Designing a nanobody against a Streptomyces acyl carrier protein

Target, acyl carrier protein from Streptomyces: MIEDIVSAVVGRPVAAEDNFYDLGGTSLQAIRICTRIRKEAGVRISPEALFNSENIGEFAAAVAELRHAS

Starting nanobody (VHH), numbered sequentially along the chain: QVQLQESGGGLVQAGGSLRLSCAASGRTFNILAIGWFRQAPGKEREFVATVDWNSNDIVYADFVKGRFTLSRDNAKNMVYLQMNSLKPEDTAVYYCGALSQSYVGGKRRVDYYWGQGTQVTVSS

Structure prediction before any mutation:
Amino acid sequence: MIEDIVSAVVGRPVAAEDNFYDLGGTSLQAIRICTRIRKEAGVRISPEALFNSENIGEFAAAVAELRHAS
Amino acid sequence: QVQLQESGGGLVQAGGSLRLSCAASGRTFNILAIGWFRQAPGKEREFVATVDWNSNDIVYADFVKGRFTLSRDNAKNMVYLQMNSLKPEDTAVYYCGALSQSYVGGKRRVDYYWGQGTQVTVSS
Repeated sequence: MIEDIVSAVVGRPVAAEDNFYDLGGTSLQAIRICTRIRKEAGVRISPEALFNSENIGEFAAAVAELRHAS
Repeated sequence: QVQLQESGGGLVQAGGSLRLSCAASGRTFNILAIGWFRQAPGKEREFVATVDWNSNDIVYADFVKGRFTLSRDNAKNMVYLQMNSLKPEDTAVYYCGALSQSYVGGKRRVDYYWGQGTQVTVSS
């Protein structure tokens, strides 16, 4: 789910080991990704989390953690 | 560290207009994006509009539907939100937020920085 959302916004396939900044991810793309996660998974997560994660897999784990806590 | 100061809020009748201003100072070289968010009483802060500092591309939340226009003045490090056709449901505290990068021990870090907010009240 999270990898699919990131891939759709960035416009190319992504893997769990990819780093969002190294992919060329932009601040606007990060906002769009977080907006879709809010709509599709009901989780509020900030663009900071995406930029500060080592990779997409770590970001996905952070989303899952917030789902559990809410 | 970047510092943000909002202004331009106030009381306006439905259908009216307001222009919000956000002045950025301090470490402005590392800004990735500046935008506007809002928080109504009892609700979570929600995205309104943002501009990417490098590309100048702008994204608006769906509820804006052309009613708000974001612009910037690079010479003054200012970002503006022109709000037209205001509705009572637009009543909120409007925050300027900057997504900014820094380096701590050679490691890149990205954080949001927020102003204190400016109240917008739209009466019916």

All structures here were modeled, and every effect on binding is a prediction drawn from them rather than a measurement.

Round 1. The first replacement was arginine in place of Gln101, a CDR3 residue that only grazed the target's Tyr21. Predicted affinity was about the same, so the starting sequence remained the working design. Arg101 found no stable partner, although the nanobody's Arg109 came to rest against target Asn52. A long, charged side chain apparently offered this spot no more than glutamine had.

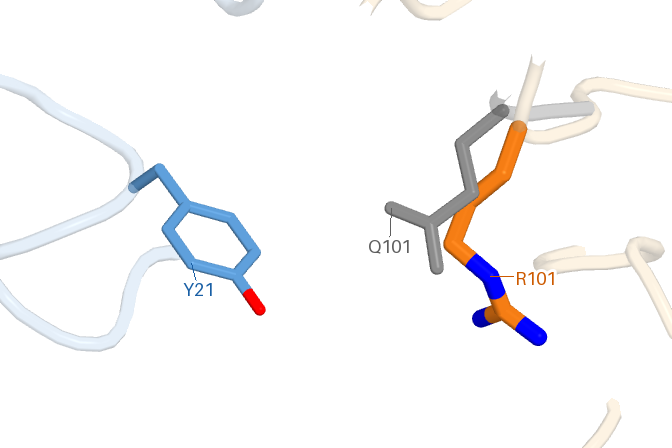
Arginine in place of Gln101 near target Tyr21, with the old side chain in gray, the new one in orange and target residues in blue. The close-ups each come from a single predicted structure, whose polar contacts are dashed; a bond that most other predictions lack is treated as absent in the text.

Round 2. Isoleucine was tried in place of Leu99, which lay in CDR3 against the target's Ser27 and Phe51. The replacement was predicted to impair binding and was dropped. The variant could not be placed on the target with confidence, so its contacts were unknown. Isoleucine is as large and as hydrophobic as leucine but branches closer to the backbone, which suggested that shape mattered here.

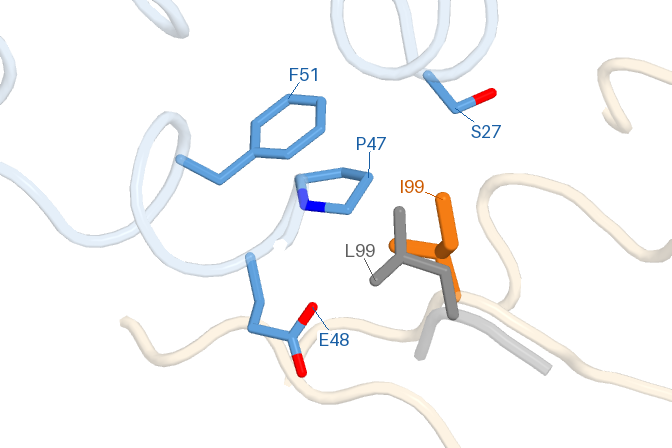
Isoleucine in place of Leu99, with target Ser27, Pro47, Glu48 and Phe51.

Round 3. In CDR2, leucine went in place of Thr50, which rested against the target's Ile31. Predicted affinity decreased, and threonine stayed. Modeling gave no reliable arrangement of the complex. A hydrophobic partner might seem to suit Ile31, but the larger leucine may have lacked room, since the nanobody's Phe47 already lay against that residue.

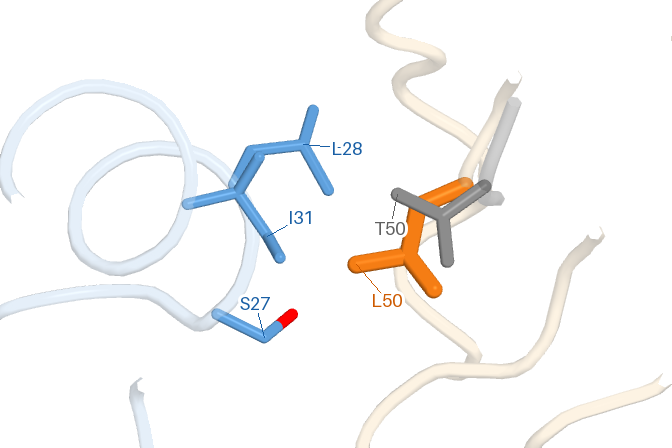
Leucine in place of Thr50, with target Ser27, Leu28 and Ile31.

Round 4. Histidine was put in place of Lys107, a CDR3 residue that formed a salt bridge with Glu54 in a target loop. The replacement was predicted to be tolerated, but it brought no gain and was not kept. His107 had no lasting contact with the target. The salt bridge therefore seemed to contribute little, as is common for charge pairs exposed to water.

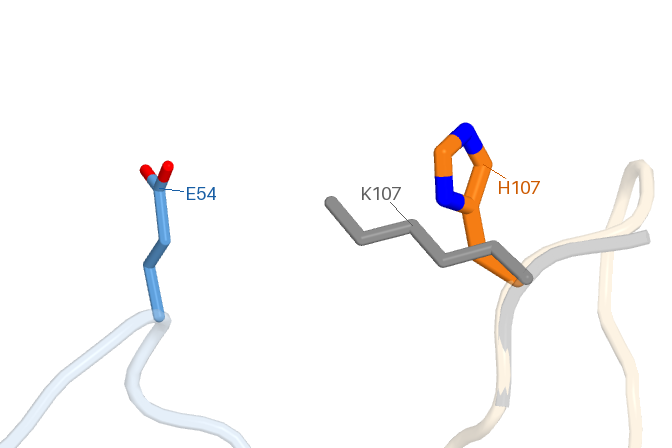
Histidine in place of Lys107, with target Glu54.

Round 5. Next came leucine in place of Ile58, a CDR2 residue in slight contact with the target's Leu28. Predicted affinity hardly moved, and the working design was unchanged. Leu58 brushed target Leu28 and Arg32 without settling against either. The position probably lay at the rim of the interface, where the branching of a side chain mattered little.

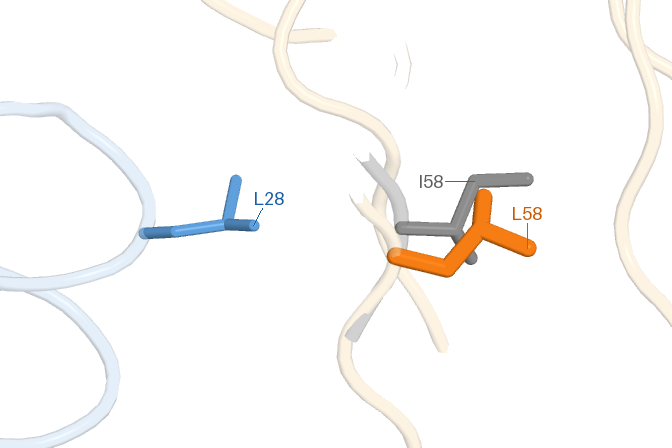
Leucine in place of Ile58, with target Leu28.

Round 6. Valine was tested in place of Leu99, the CDR3 residue lying against target Ser27 and Phe51. The result was a large predicted loss, and leucine was retained. As with isoleucine, no dependable model of the complex emerged. Valine shares isoleucine's early branch and is also a carbon smaller, so it may have combined an unsuitable shape with too little reach toward Phe51.

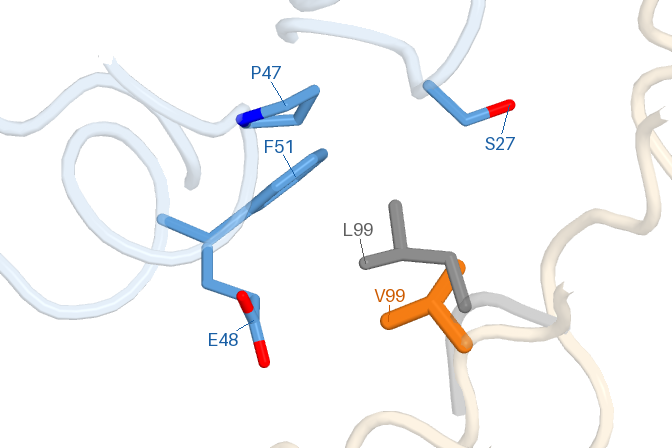
Valine in place of Leu99, overlaid on the earlier design's pose, with target Ser27, Pro47, Glu48 and Phe51.

Round 7. Serine was introduced in place of Asp111, whose negative charge sat in CDR3 close to that of the target's Glu48. Predicted affinity increased, and this variant became the working design. Ser111 made only light contact with Glu48, while the nanobody's Arg109 settled against target Asn52. That arginine contact had appeared in round 1 without benefit, so relief of repulsion between the acidic side chains was the likelier cause.

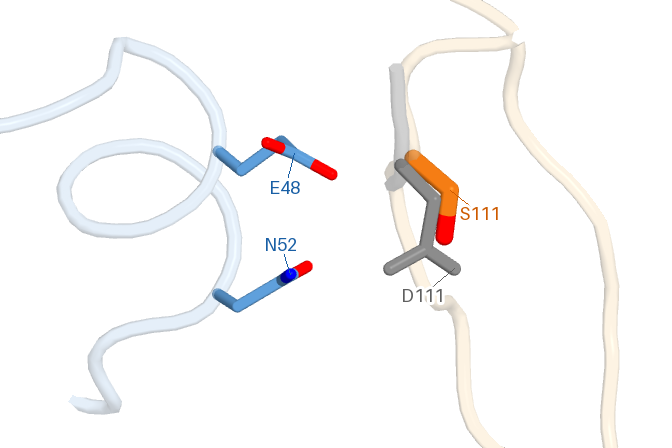
Serine in place of Asp111, with target Glu48 and Asn52.

Round 8. Isoleucine went in place of Gln101, which still only skimmed the target's Tyr21. This replacement was expected to enhance affinity and joined Ser111 in the working design. Ile101 packed against Tyr21, and the contact between the nanobody's Arg109 and target Asn52 disappeared. A compact hydrophobic side chain probably covered the aromatic ring in a way that neither polar glutamine nor charged arginine had.

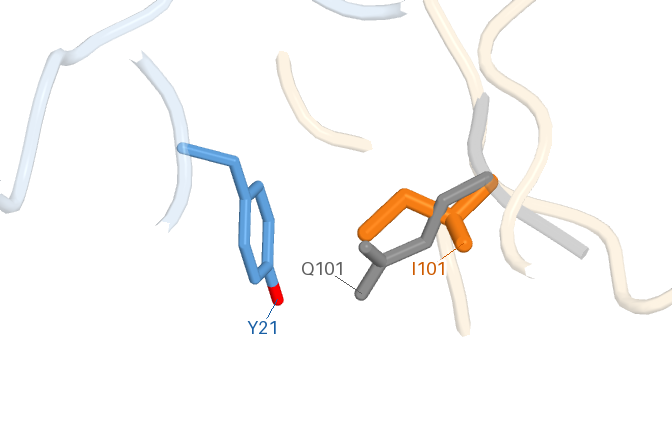
Isoleucine in place of Gln101, with target Tyr21.

Round 9. Histidine was tried in place of Tyr112. This CDR3 tyrosine lay against Pro47 and Glu48 on a target helix and hydrogen-bonded to Glu48 through the backbone. Predicted affinity fell sharply, and the variant was set aside. His112 kept its contacts with Glu48 and added a hydrogen bond, but it no longer packed against Pro47. The nanobody's Leu99 also traded target Phe51 for Glu48. The added polar bond apparently could not repay the lost hydrophobic packing.

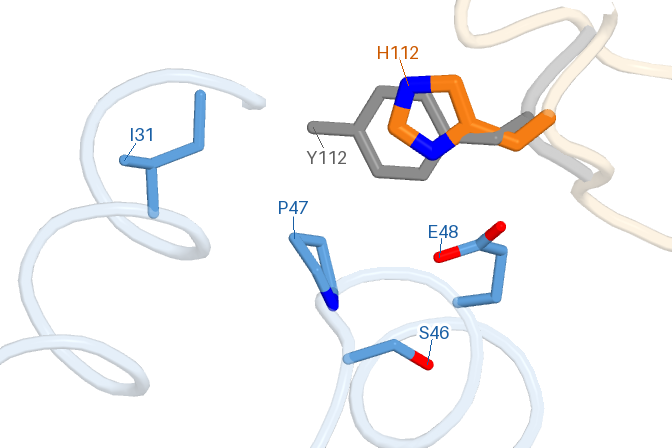
Histidine in place of Tyr112, with target Ile31, Ser46, Pro47 and Glu48.

Round 10. Threonine was put in place of Ile58, the CDR2 residue that grazed target Leu28. No appreciable change in affinity was predicted, and isoleucine stayed. Thr58 had only glancing contact with target Leu28 and Arg32, much as leucine had. That a smaller, polar residue served equally well supported the view that this side chain did little at the interface.

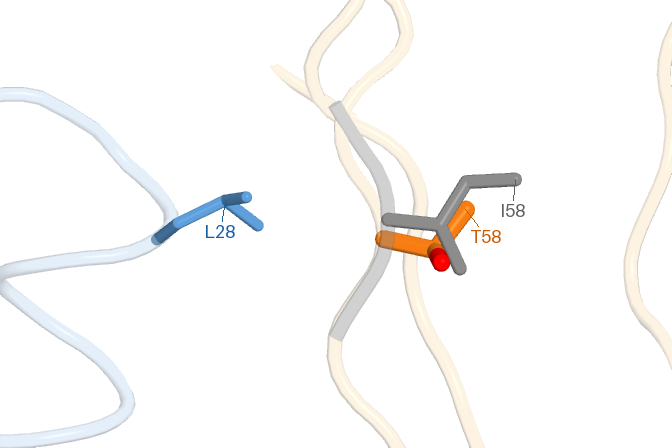
Threonine in place of Ile58, with target Leu28.

Round 11. The replacement was asparagine in place of Lys107, the CDR3 partner of target Glu54. It was predicted to be neutral for binding and was not carried forward. Asn107 made no persistent contact with the target. Histidine and asparagine had now each given up the salt bridge at no evident cost, which implied that it was dispensable.

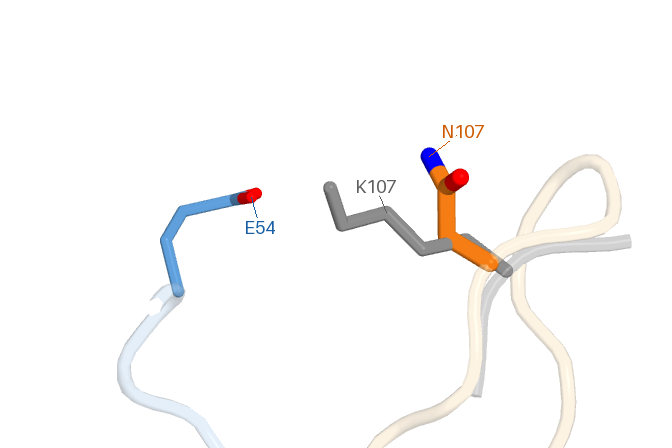
Asparagine in place of Lys107, with target Glu54.

Round 12. Serine was tested in place of Arg108, which reached from CDR3 to lie against the target's Tyr21. The replacement was predicted to be severely damaging, so arginine was retained. Ser108 lost Tyr21 and merely brushed target Asn52. Arginine can lay its long chain and flat, charged end against an aromatic ring, and serine was probably far too short to do the same. Although Arg108 and Lys107 were neighbors with the same charge, they seemed to differ greatly in importance.

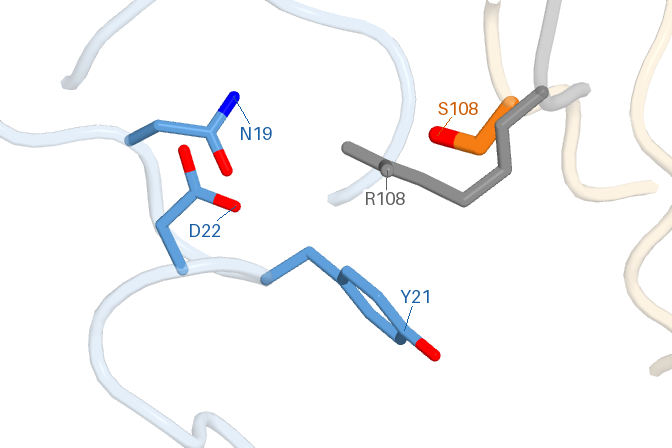
Serine in place of Arg108, with target Asn19, Tyr21 and Asp22.

Round 13. Asparagine went in place of Ser111, which was in light contact with target Glu48. Predicted affinity held roughly steady, and the working design kept serine. Asn111 skimmed target Glu48 and Asn52, while a salt bridge between the nanobody's framework Glu44 and target Arg38 was lost. Asparagine resembles the original aspartate in size but has no charge, so the result fitted the idea that charge had been the drawback at this position.

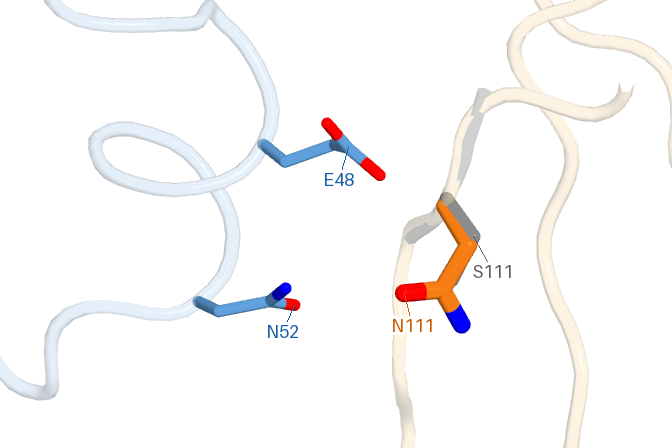
Asparagine in place of Ser111, with target Glu48 and Asn52.

Round 14. Arginine was introduced in place of Tyr112, which covered target Pro47 and Glu48 and made a backbone hydrogen bond to the latter. A large predicted loss followed, and tyrosine stayed. Arg112 lay against Glu48 and formed a salt bridge with it, but the Pro47 contact and the backbone bond were gone. The nanobody's Leu99 again left target Phe51 for Glu48. Pairing with the glutamate seemed a poor exchange for a broad aromatic ring against the proline.

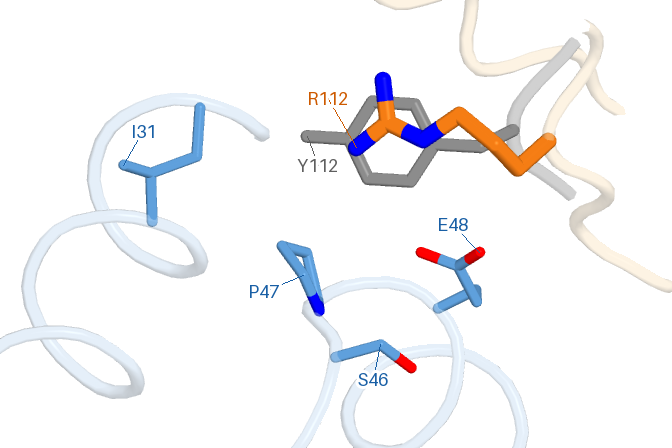
Arginine in place of Tyr112, with target Ile31, Ser46, Pro47 and Glu48.

Round 15. Histidine was put in place of Val110, a CDR3 residue that rested on the target's Phe51 and made a backbone hydrogen bond to target Asn52. The replacement was expected to reduce affinity and was discarded. His110 preserved both interactions and also reached target Tyr21, so the contacts alone did not explain the result. A bulkier, more polar ring may have suited these aromatic surroundings less well than valine.

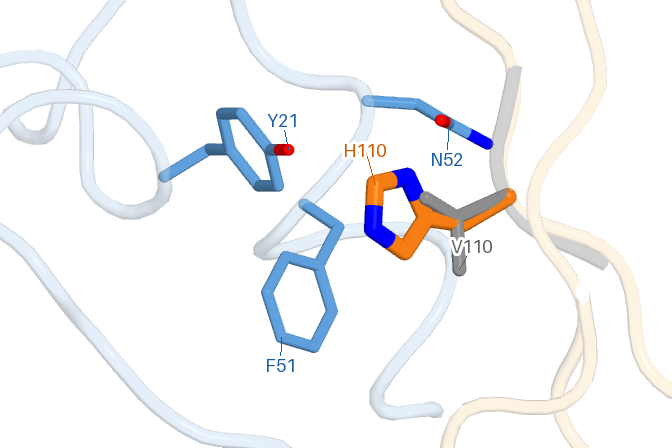
Histidine in place of Val110, with target Tyr21, Phe51 and Asn52.

Round 16. In CDR1, glycine went in place of Ala33, which was only just in contact with the target's Ser27. The replacement was predicted to be advantageous and entered the working design alongside Ile101 and Ser111. Gly33 itself remained in slight contact with Ser27, but its neighbor Leu32 gained a backbone hydrogen bond to that target serine. Removing the methyl group probably gave the loop the room or flexibility to form this bond.

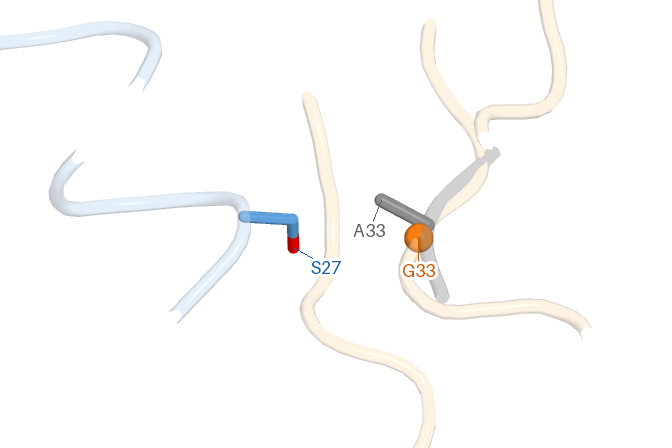
Glycine in place of Ala33, with target Ser27.

Round 17. Tyrosine was tried in place of Leu99, which still lay against target Ser27 and Phe51. Predicted affinity decreased steeply, and the variant was rejected. Once more, the complex could not be modeled with confidence. With a smaller residue, an isomer and a larger aromatic residue all faring worse, the likeliest reading was a snug space that matched leucine in both size and shape.

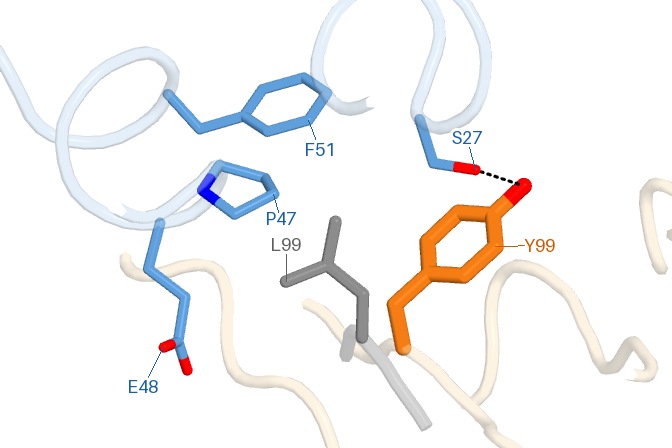
Tyrosine in place of Leu99, with target Ser27, Pro47, Glu48 and Phe51.

Round 18. Arginine in place of Tyr112 was tested again, now in the design carrying Gly33, where the tyrosine still packed against target Pro47 and Glu48 and made its backbone bond to Glu48. The replacement was predicted to impair binding greatly and was not adopted. Arg112 again formed a salt bridge with Glu48 while losing Pro47 and the backbone bond. The nanobody's Leu99 gained contact with Glu48, this time without leaving target Phe51. Every replacement of Tyr112 had given up the packing against Pro47, which made that a likely common cause.

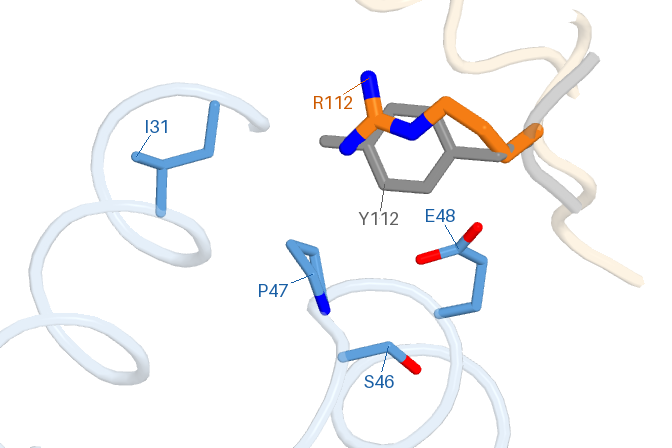
Arginine in place of Tyr112 in the design carrying Gly33, with target Ile31, Ser46, Pro47 and Glu48.

The best design was the one reached in round 16, with glycine in place of Ala33, isoleucine in place of Gln101 and serine in place of Asp111. Its predicted affinity was far higher than that of the starting nanobody, and its interface was modeled with confidence.

Final nanobody: QVQLQESGGGLVQAGGSLRLSCAASGRTFNILGIGWFRQAPGKEREFVATVDWNSNDIVYADFVKGRFTLSRDNAKNMVYLQMNSLKPEDTAVYYCGALSISYVGGKRRVSYYWGQGTQVTVSS

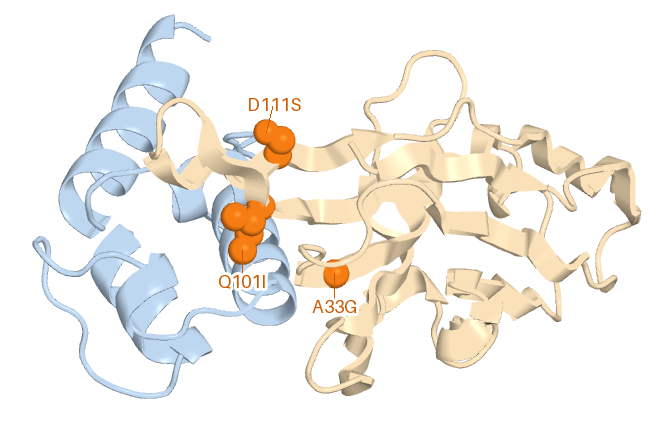
The whole final complex, with the target in pale blue, the nanobody in pale orange and the side chains that differ from the start as orange spheres.

Taken together, the predictions favored a binder that used CDR3 to cover the target's Tyr21, Pro47 and Phe51 with well-fitted side chains. They favored leucine at position 99 and a small hydrophobic valine at 110 against Phe51, and tyrosine at 112 against Pro47 and Glu48. Target Tyr21 was best served by isoleucine at 101 and arginine at 108, which in the final model also hydrogen-bonded to target Asn19 and formed a salt bridge with target Asp22.

Around this core, the predictions favored a small, uncharged residue at 111 beside target Glu48, threonine over leucine at 50, and glycine at 33, with the neighboring Leu32 bonded to target Ser27 and resting on Phe51. The nanobody's Phe47, Asp52 and Val59 met the target helix bearing Ser27, Leu28, Ile31 and Arg32, and its Glu44 and Arg45 engaged target Arg44, but none of these was varied. Positions 58 and 107 accepted every replacement tried.

The predictions argued against a negative charge next to target Glu48, a change of size or shape at 99, a short side chain at 108 and histidine at 110. They also argued against trading the tyrosine's packing at 112 for a hydrogen bond or salt bridge to Glu48.